# Side-chain swaps in a nanobody against a TfoX domain protein

The target was a TfoX N-terminal domain-containing protein from Enterobacterales.

Target sequence: MPVYDELTQYILDQIAPLGRFAVRRMFGCTALFHDGLMVLLIDPAGRLFLKTDADSLSRFTAAGCEPFTYTRRGADGTMKAVALSFYTLPDALLEDQEALIAWVRSAIDAAKRADHGKKRAARPPRPAAG

Starting nanobody, numbered sequentially along the chain: QVQLVESGGGMVQPGGSLRLSCAASGFTFRLYLMSWVRRAPGKGPEWVSTIDLDGSGTSYADSVKGRFTISRDNAKNTLYLQMNSLKPEDTALYYCTADGGEEDLGNGKEKDYWGQGTQVTVSS

Co-folded model of the target and the binder:
């Protein structure tokens, strides 16, 4: 198994109670996946970003968190930036495992809500069928 | 095998509307930034619009802002472009593109996938 850098390994160790995470390189970042959903990004400067959605966003903006922006040169040579629905993690949480776990659990929940119905497109939703 | 198949193009009068679709397969659609790029006759490619992984972040070229709306349905692996108030200048071959943001280790390069395009012709 690959050896991750110190920060990535630290985060994986701290959030291990939430289950298994897969690690991939995405958007110039180290990306952590839970059950196939991207939930956390670590940029080259060591900043952490957590998946958000409409339900969770106010917590991040109230804490002064900022969105992750991905910039890429397209095939036409233009540079465009897209803000992803991932927001910075408050730095104080890195030293508080219980809080970090709670915030990462919120990111997992946001990712699940955003994926709702999408992974299940081949199956009808169950609540109306009973 | 990655496929991107555009549809919904056609001929329309100025001021008209069209809705383009792009059906995707062979990759995990929800992990890709999706874009529309167009190529007008005699010109190079021009970026039109990009949408983030879950559809909440969008960006547009100034020339289409306010008239075009990009959207995606990750459950159907489909990208859309609603084009309103069409102008003769919008006449082009419109391509769907996918960019996963994955980096090839050691090179830093990212993969782009392109469809074959669908023709939009706006003329009176």
């Amino acid at each position: 198994m690959p050896v991750y850098d110190e920060l990535t390994q630290y985060i994986l160790d701290q959030i291990a109670p939430l289950g298994r995470f897969a690690v991939r390189r995405m958007f110039g970042c180290t990306a952590l996946f839970h059950d196939g959903l991207m939930v956390l990004l670590i940029d080259p400067a060591g900043r952490l970003f957590l998946k958000t959605d409409a339900d969770s966003l106010s917590r991040f903006t109230a804490a002064g968190c900022e969105p992750f922006t991905y910039t890429r040169r397209g095939a036409d040579g233009t540079m465009k930036a897209v803000a992803l629905s991932f927001y910075t993690l408050p730095d104080a949480l890195l030293e508080d495992q219980e809080a970090l776990i709670a915030w990462v659990r919120s990111a997992i929940d946001a990712a699940k809500r955003a994926d709702h119905g999408k992974k299940r497109a081949a199956r009808p939703p169950r609540p109306a069928a009973g | 095998q990655v496929q991107l198949v555009e549809s919904g193009g056609g001929m329309v009068q100025p001021g008209g509307s069209l809705r383009l679709s792009c059906a995707a397969s062979g990759f995990t659609f929800r992990l890709y930034l999706m874009s529309w790029v167009r190529r007008a006759p005699g010109k190079g490619p021009e970026w039109v619009s990009t949408i983030d992984l879950d559809g909440s972040g969008t960006s547009y070229a100034d020339s289409v802002k306010g008239r075009f709306t990009i959207s995606r349905d990750n459950a159907k692996n489909t990208l859309y472009l609603q084009m309103n108030s069409l102008k003769p200048e919008d006449t082009a071959l419109y391509y769907c593109t996918a960019d996963g943001g994955e980096e090839d280790l050691g090179n830093g390069k990212e993969k782009d996938y392109w469809g074959q395009g669908t023709q939009v012709t706006v003329s009176s």

All structures and binding effects here were predicted by computation, and none was measured experimentally.

## Round 1: L33F

With L33F in the binder's CDR1 loop, predicted affinity fell, so the starting design remained the reference. Leu33 had nestled against target Phe27 and Tyr70, whereas the variant could not be placed reliably. A rigid ring may have been too bulky beside those aromatics.

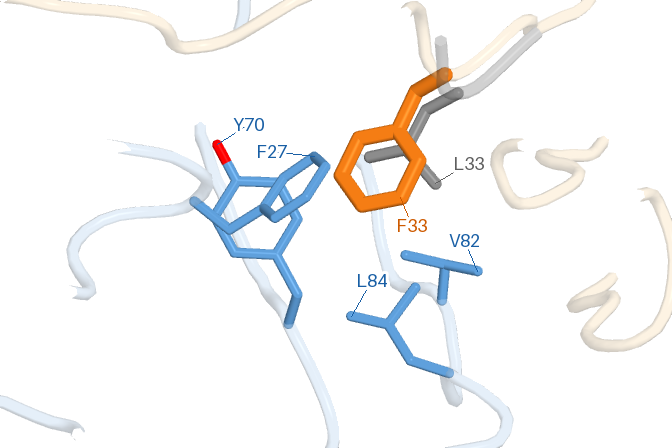
L33F near target Phe27 and Tyr70, with the old side chain gray, the new one orange and target residues blue. The close-ups each come from a single predicted structure, whose polar contacts are dashed; the text goes by what most predictions agree on, which may be fewer bonds.

## Round 2: D99E and E110N

Pairing D99E with E110N in CDR3 left the modelled interaction about as strong as before, and the pair was dropped. Glu99 preserved the aspartate's salt bridge to target Arg72 and added a hydrogen bond to Tyr70, but lost the packing against Arg72. Neither residue at binder position 110 engaged the target consistently.

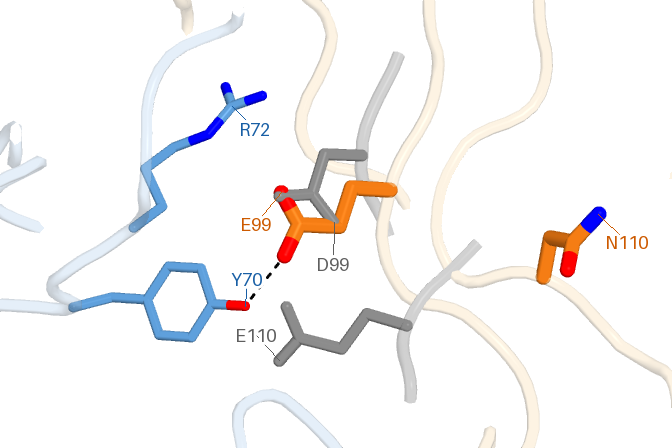
D99E and E110N with target Tyr70 and Arg72.

## Round 3: R30K

The CDR1 swap R30K roughly matched the reference in silico and was not kept. Arg30 had hydrogen-bonded to the backbone of target Gly36, while Lys30 formed a salt bridge with target Asp115. One polar contact apparently compensated for the other.

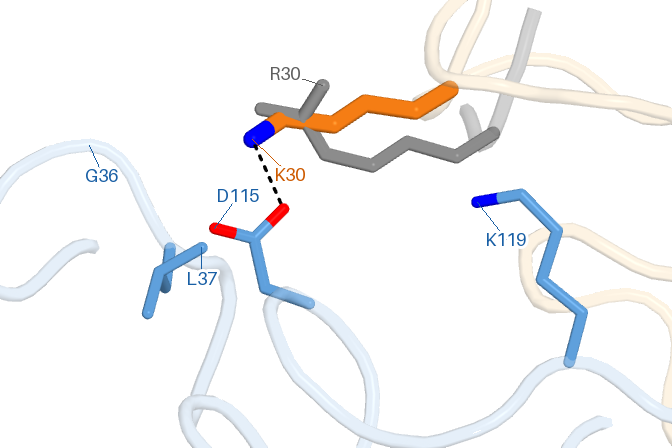
R30K beside target Gly36, Leu37 and Asp115.

## Round 4: G100A

Predicted affinity held about level after G100A in CDR3, and glycine stayed. Gly100 had grazed target Met26 and Phe27, and alanine's added methyl group found no lasting partner.

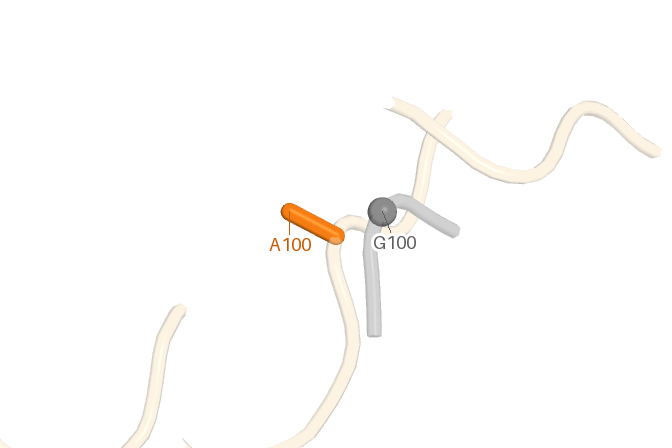
G100A, with no target residue near enough to draw.

## Round 5: L31N

L31N in CDR1 made the modelled interaction stronger, and this design became the reference. Leu31 had rested against target Phe33; Asn31 kept that contact and also reached Met38. Elsewhere, binder Gly100 gained a backbone-to-backbone hydrogen bond with target Phe27. The compact amide may have let both loops settle more snugly.

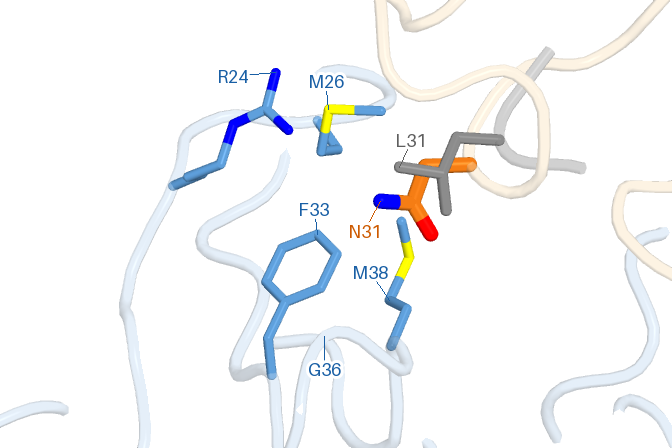
L31N among target Met26, Phe33 and Met38.

## Round 6: N31I and E102D

Together, N31I in CDR1 and E102D in CDR3 underperformed in silico and were discarded. Ile31 still met target Phe33 but exchanged Met38 for Met26. Shortening the binder's acid at 102 moved its salt bridge from target Arg24 to Arg25. Either rearrangement could have been responsible.

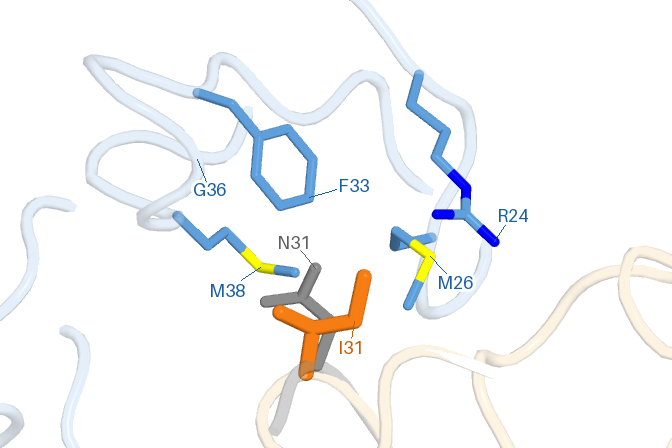
N31I with target Met26, Phe33 and Met38.

## Round 7: D99E

When D99E returned on its own, predicted affinity rose, and the swap joined L31N in the reference. Glu99 retained the salt bridge to target Arg72 but gave up Asp99's other contacts with Arg72 and Tyr70. Binder Glu102 gained packing against target Arg25, while binder Thr50 and Asp52 lost theirs against target Val82 and Leu84.

These exchanges do not clearly explain the gain, though a longer acid might reach Arg72 more comfortably. Round 2 included E110N and lacked L31N, and either difference could account for its neutral result.

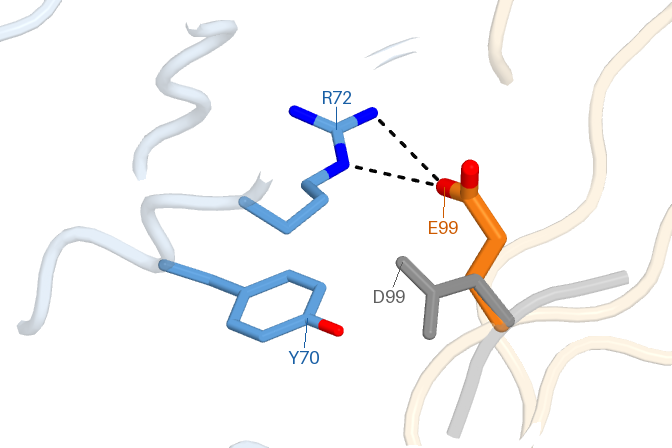
D99E beside target Tyr70 and Arg72.

## Round 8: D52N

The modelled interaction became much weaker with D52N in CDR2, which was rejected. Asp52 had only skimmed target Leu84 and Ser85. Asn52 leaned on Leu84 and hydrogen-bonded to the backbone of target Ala83, but the nanobody moved, separating its Asp54 from target Ala114 and its Trp114 from target Ala75. Asparagine is nearly the same size as aspartate, so the missing negative charge is a plausible cause.

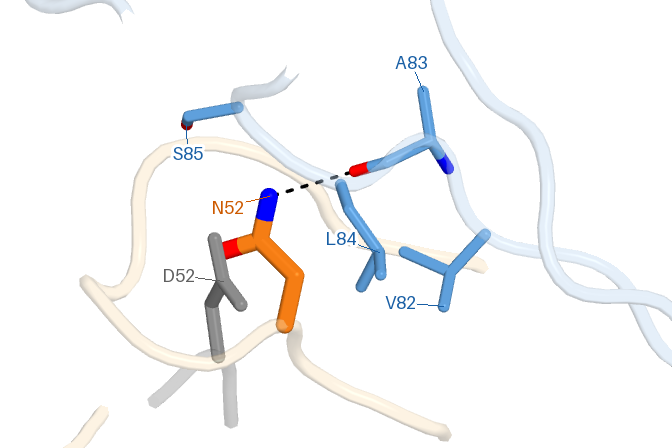
D52N alongside target Ala83, Leu84 and Ser85.

## Round 9: D54L

D54L, also in CDR2, sent predicted affinity sharply down and was set aside. Asp54 had formed a salt bridge with target Lys51 and touched Ala114. Leucine lay against target Ala111, Ala114 and Asp115, but the binder was repositioned and its Asn31 lost target Met38. Extra packing seemed a poor substitute for the charge pair.

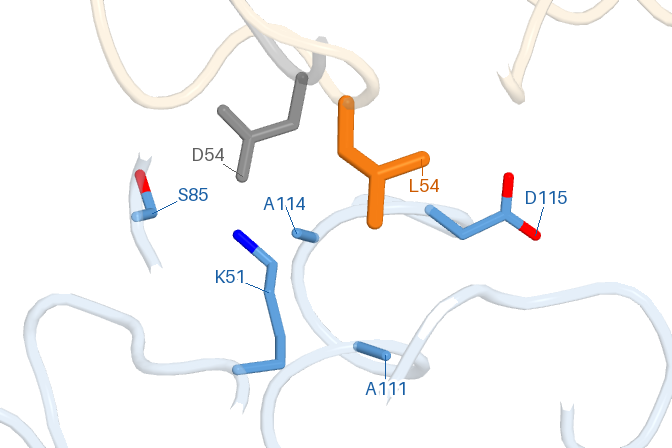
D54L near target Lys51, Ala111, Ala114 and Asp115.

## Round 10: E110Y

The CDR3 variant E110Y underperformed the reference in silico and was not adopted. By now, Glu110 lay against target Tyr70 and hydrogen-bonded to it. Tyr110 merely brushed target Gly28, although binder Glu99 gained packing against target Arg72. The large ring perhaps had no suitable place to sit.

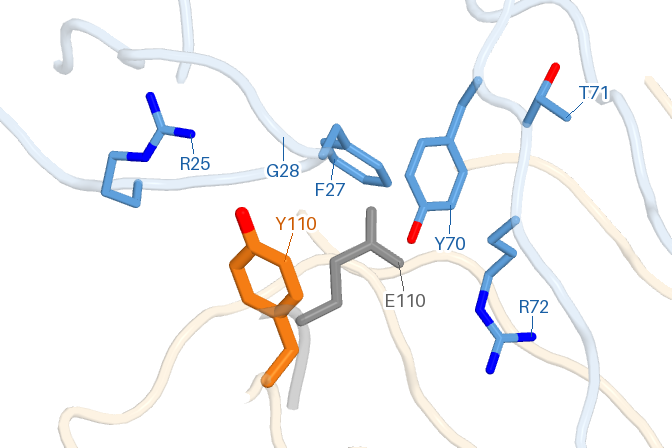
E110Y with target Gly28, Tyr70 and Arg72.

## Round 11: D52R

Reversing a CDR2 charge with D52R made the modelled interaction far weaker, leaving the reference unchanged. Asp52 had sat lightly by target Leu84 and Ser85, but the variant yielded no trustworthy binding geometry. A long, positive side chain probably suited this arginine- and lysine-bearing surface poorly.

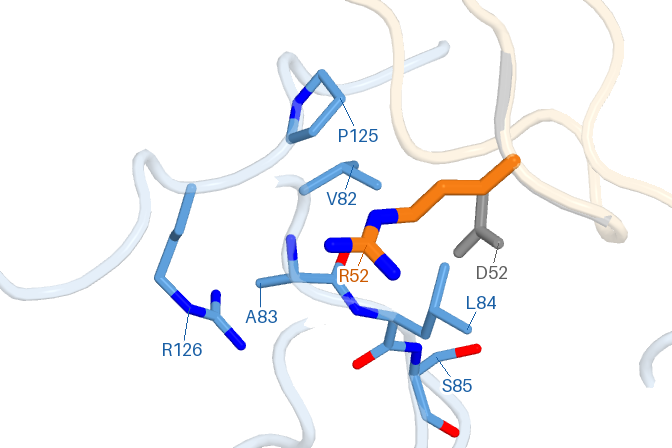
D52R overlaid on the earlier design's pose, near target Leu84, Ser85 and Arg126.

## Round 12: D54W and G55I

Predicted affinity fell steeply when D54W and G55I were combined in CDR2, and neither was retained. The swaps removed the acid that paired with target Lys51 and a glycine that had no regular target partner. No dependable complex emerged, so lost charge, added bulk and reduced loop flexibility all remained possible causes.

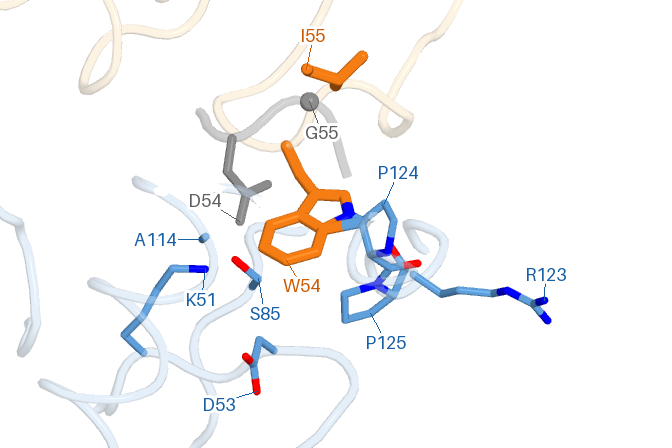
D54W and G55I with target Lys51, Ser85 and Ala114.

## Round 13: Y32W

Enlarging a CDR1 ring through Y32W weakened the modelled interaction, so tyrosine stayed. Tyr32 had hydrogen-bonded to target Arg24 and rested on Met26; tryptophan, bigger and lacking the hydroxyl, did neither. The binder resettled, losing packing at its Asn31, Glu102 and Glu110. New contacts from its Thr50 to target Arg72 and its Glu103 to target Arg25 apparently could not compensate.

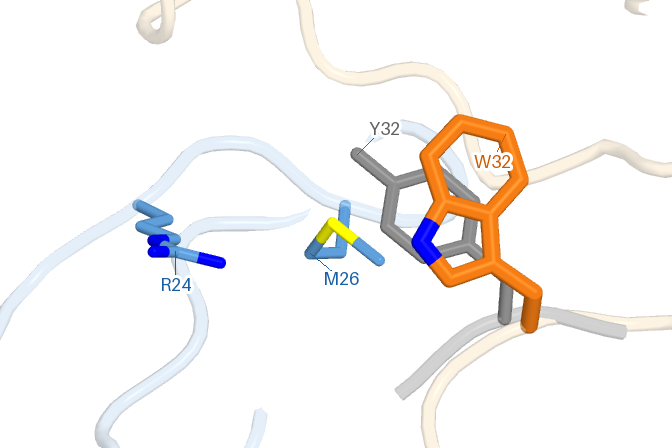
Y32W beside target Arg24 and Met26.

## Round 14: D52Q

D52Q in CDR2 underperformed by a wide margin in silico and was dropped. Where Asp52 had made only glancing contact, Gln52 pressed against target Leu84 and hydrogen-bonded to Ser85 and the Ala83 backbone. Yet the nanobody moved, its Glu110 leaving target Tyr70 and its Trp114 leaving target Ala75. Every replacement at 52 removed the negative charge, suggesting that it mattered even without a salt bridge.

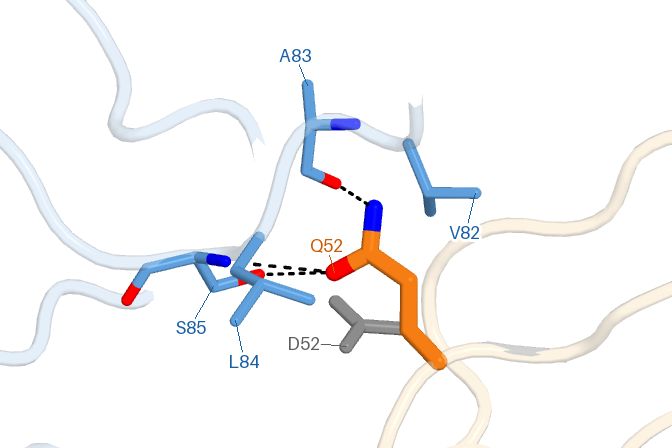
D52Q next to target Ala83, Leu84 and Ser85.

## Round 15: S56G and E110P

With S56G in CDR2 and E110P in CDR3, predicted affinity rose, and both entered the reference. Gly56 gave up serine's faint contact with target Ser85, while Pro110 only grazed target Tyr70, losing glutamate's hydrogen bond. The contacts do not explain the gain. Glycine frees a backbone and proline restricts it, so loop shape may have contributed, but neither swap can be credited alone.

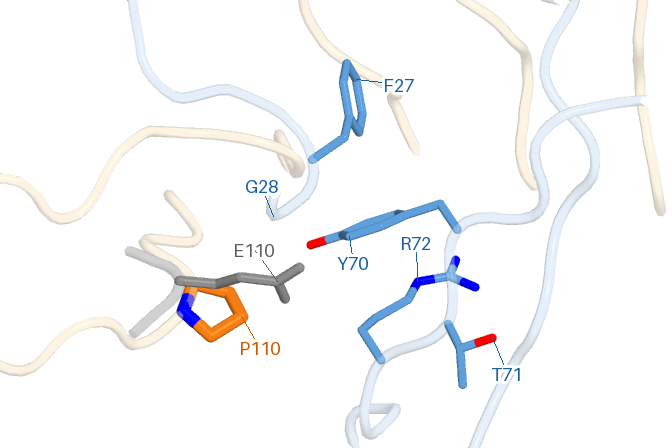
E110P near target Phe27, Tyr70 and Arg72.

## Round 16: L33F and T50E

Combining L33F in CDR1 with T50E in CDR2 left the modelled interaction much weaker, and both were rejected. Leu33 had fitted among target Phe27, Tyr70 and Val82, with binder Thr50 just reaching target Arg72. The variant's placement was too uncertain to interpret. This echoed round 1, although the share due to Glu50 was unknown.

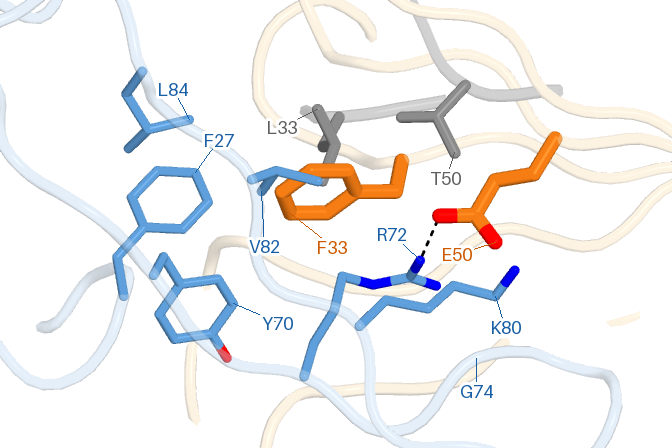
L33F and T50E among target Phe27, Tyr70, Arg72 and Val82.

## Round 17: G100A and E102Y

The CDR3 pair G100A and E102Y lowered predicted affinity greatly and was not kept. Ala100 lost glycine's backbone hydrogen bond to target Phe27, and Tyr102 lay against target Arg24 and Met26 instead of Arg25. The displaced binder gained contacts through Asp52 and Glu99, but its Asn31 and Tyr32 lost target Met38 and Met26. G100A had been neutral in round 4, before that backbone bond appeared, so either swap could have contributed here.

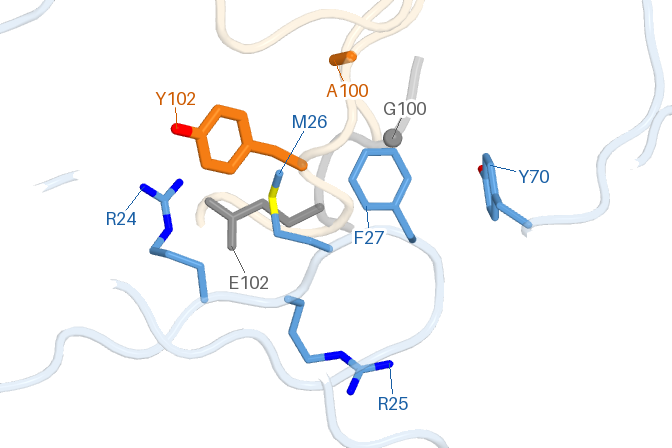
G100A and E102Y with target Arg24, Arg25, Met26 and Phe27.

## The design with L31N, S56G, D99E and E110P

The best design was the reference from round 15, which far outperformed the start in silico and had a confidently predicted interface.

Final sequence: QVQLVESGGGMVQPGGSLRLSCAASGFTFRNYLMSWVRRAPGKGPEWVSTIDLDGGGTSYADSVKGRFTISRDNAKNTLYLQMNSLKPEDTALYYCTAEGGEEDLGNGKPKDYWGQGTQVTVSS

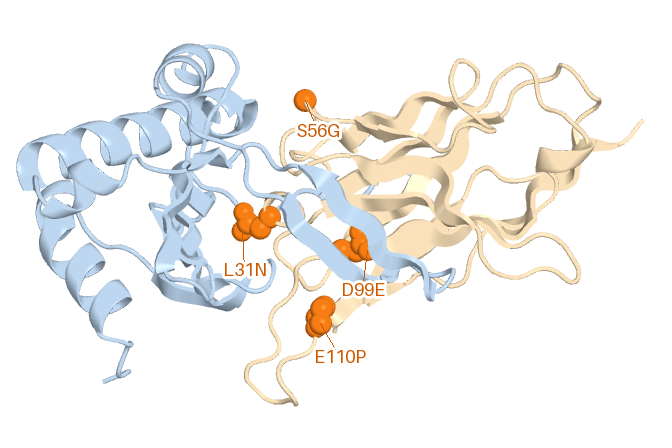
The whole final complex, with the target pale blue, the binder pale orange and side chains changed from the start as orange spheres.

## What this target wants from a binder

The predictions favored a close fit to the target's aromatics and methionines. Binder Leu33 met Phe27, Tyr70 and Val82, binder Leu53 met Phe27, binder Asn31 met Phe33 and Met38, and binder Tyr32 met Met26. Larger side chains at 32 and 33 were disfavored.

They also favored complementary charges, with binder Asp54, Glu99 and Glu102 facing target Lys51, Arg72 and Arg25, respectively. Binder position 30 could pair with target Asp115 as arginine or lysine. Binder Gly100 supplied a backbone bond to target Phe27, and framework Pro45 and Trp114 rested against target Ala75. Glycine at binder position 56 and proline at 110 were favored as a pair.

Above all, the predictions argued against removing the binder's acids at 52 and 54. Several replacements there gained local contacts, yet displaced the nanobody and sharply lowered predicted affinity, so a new contact is best judged by what happens across the whole interface.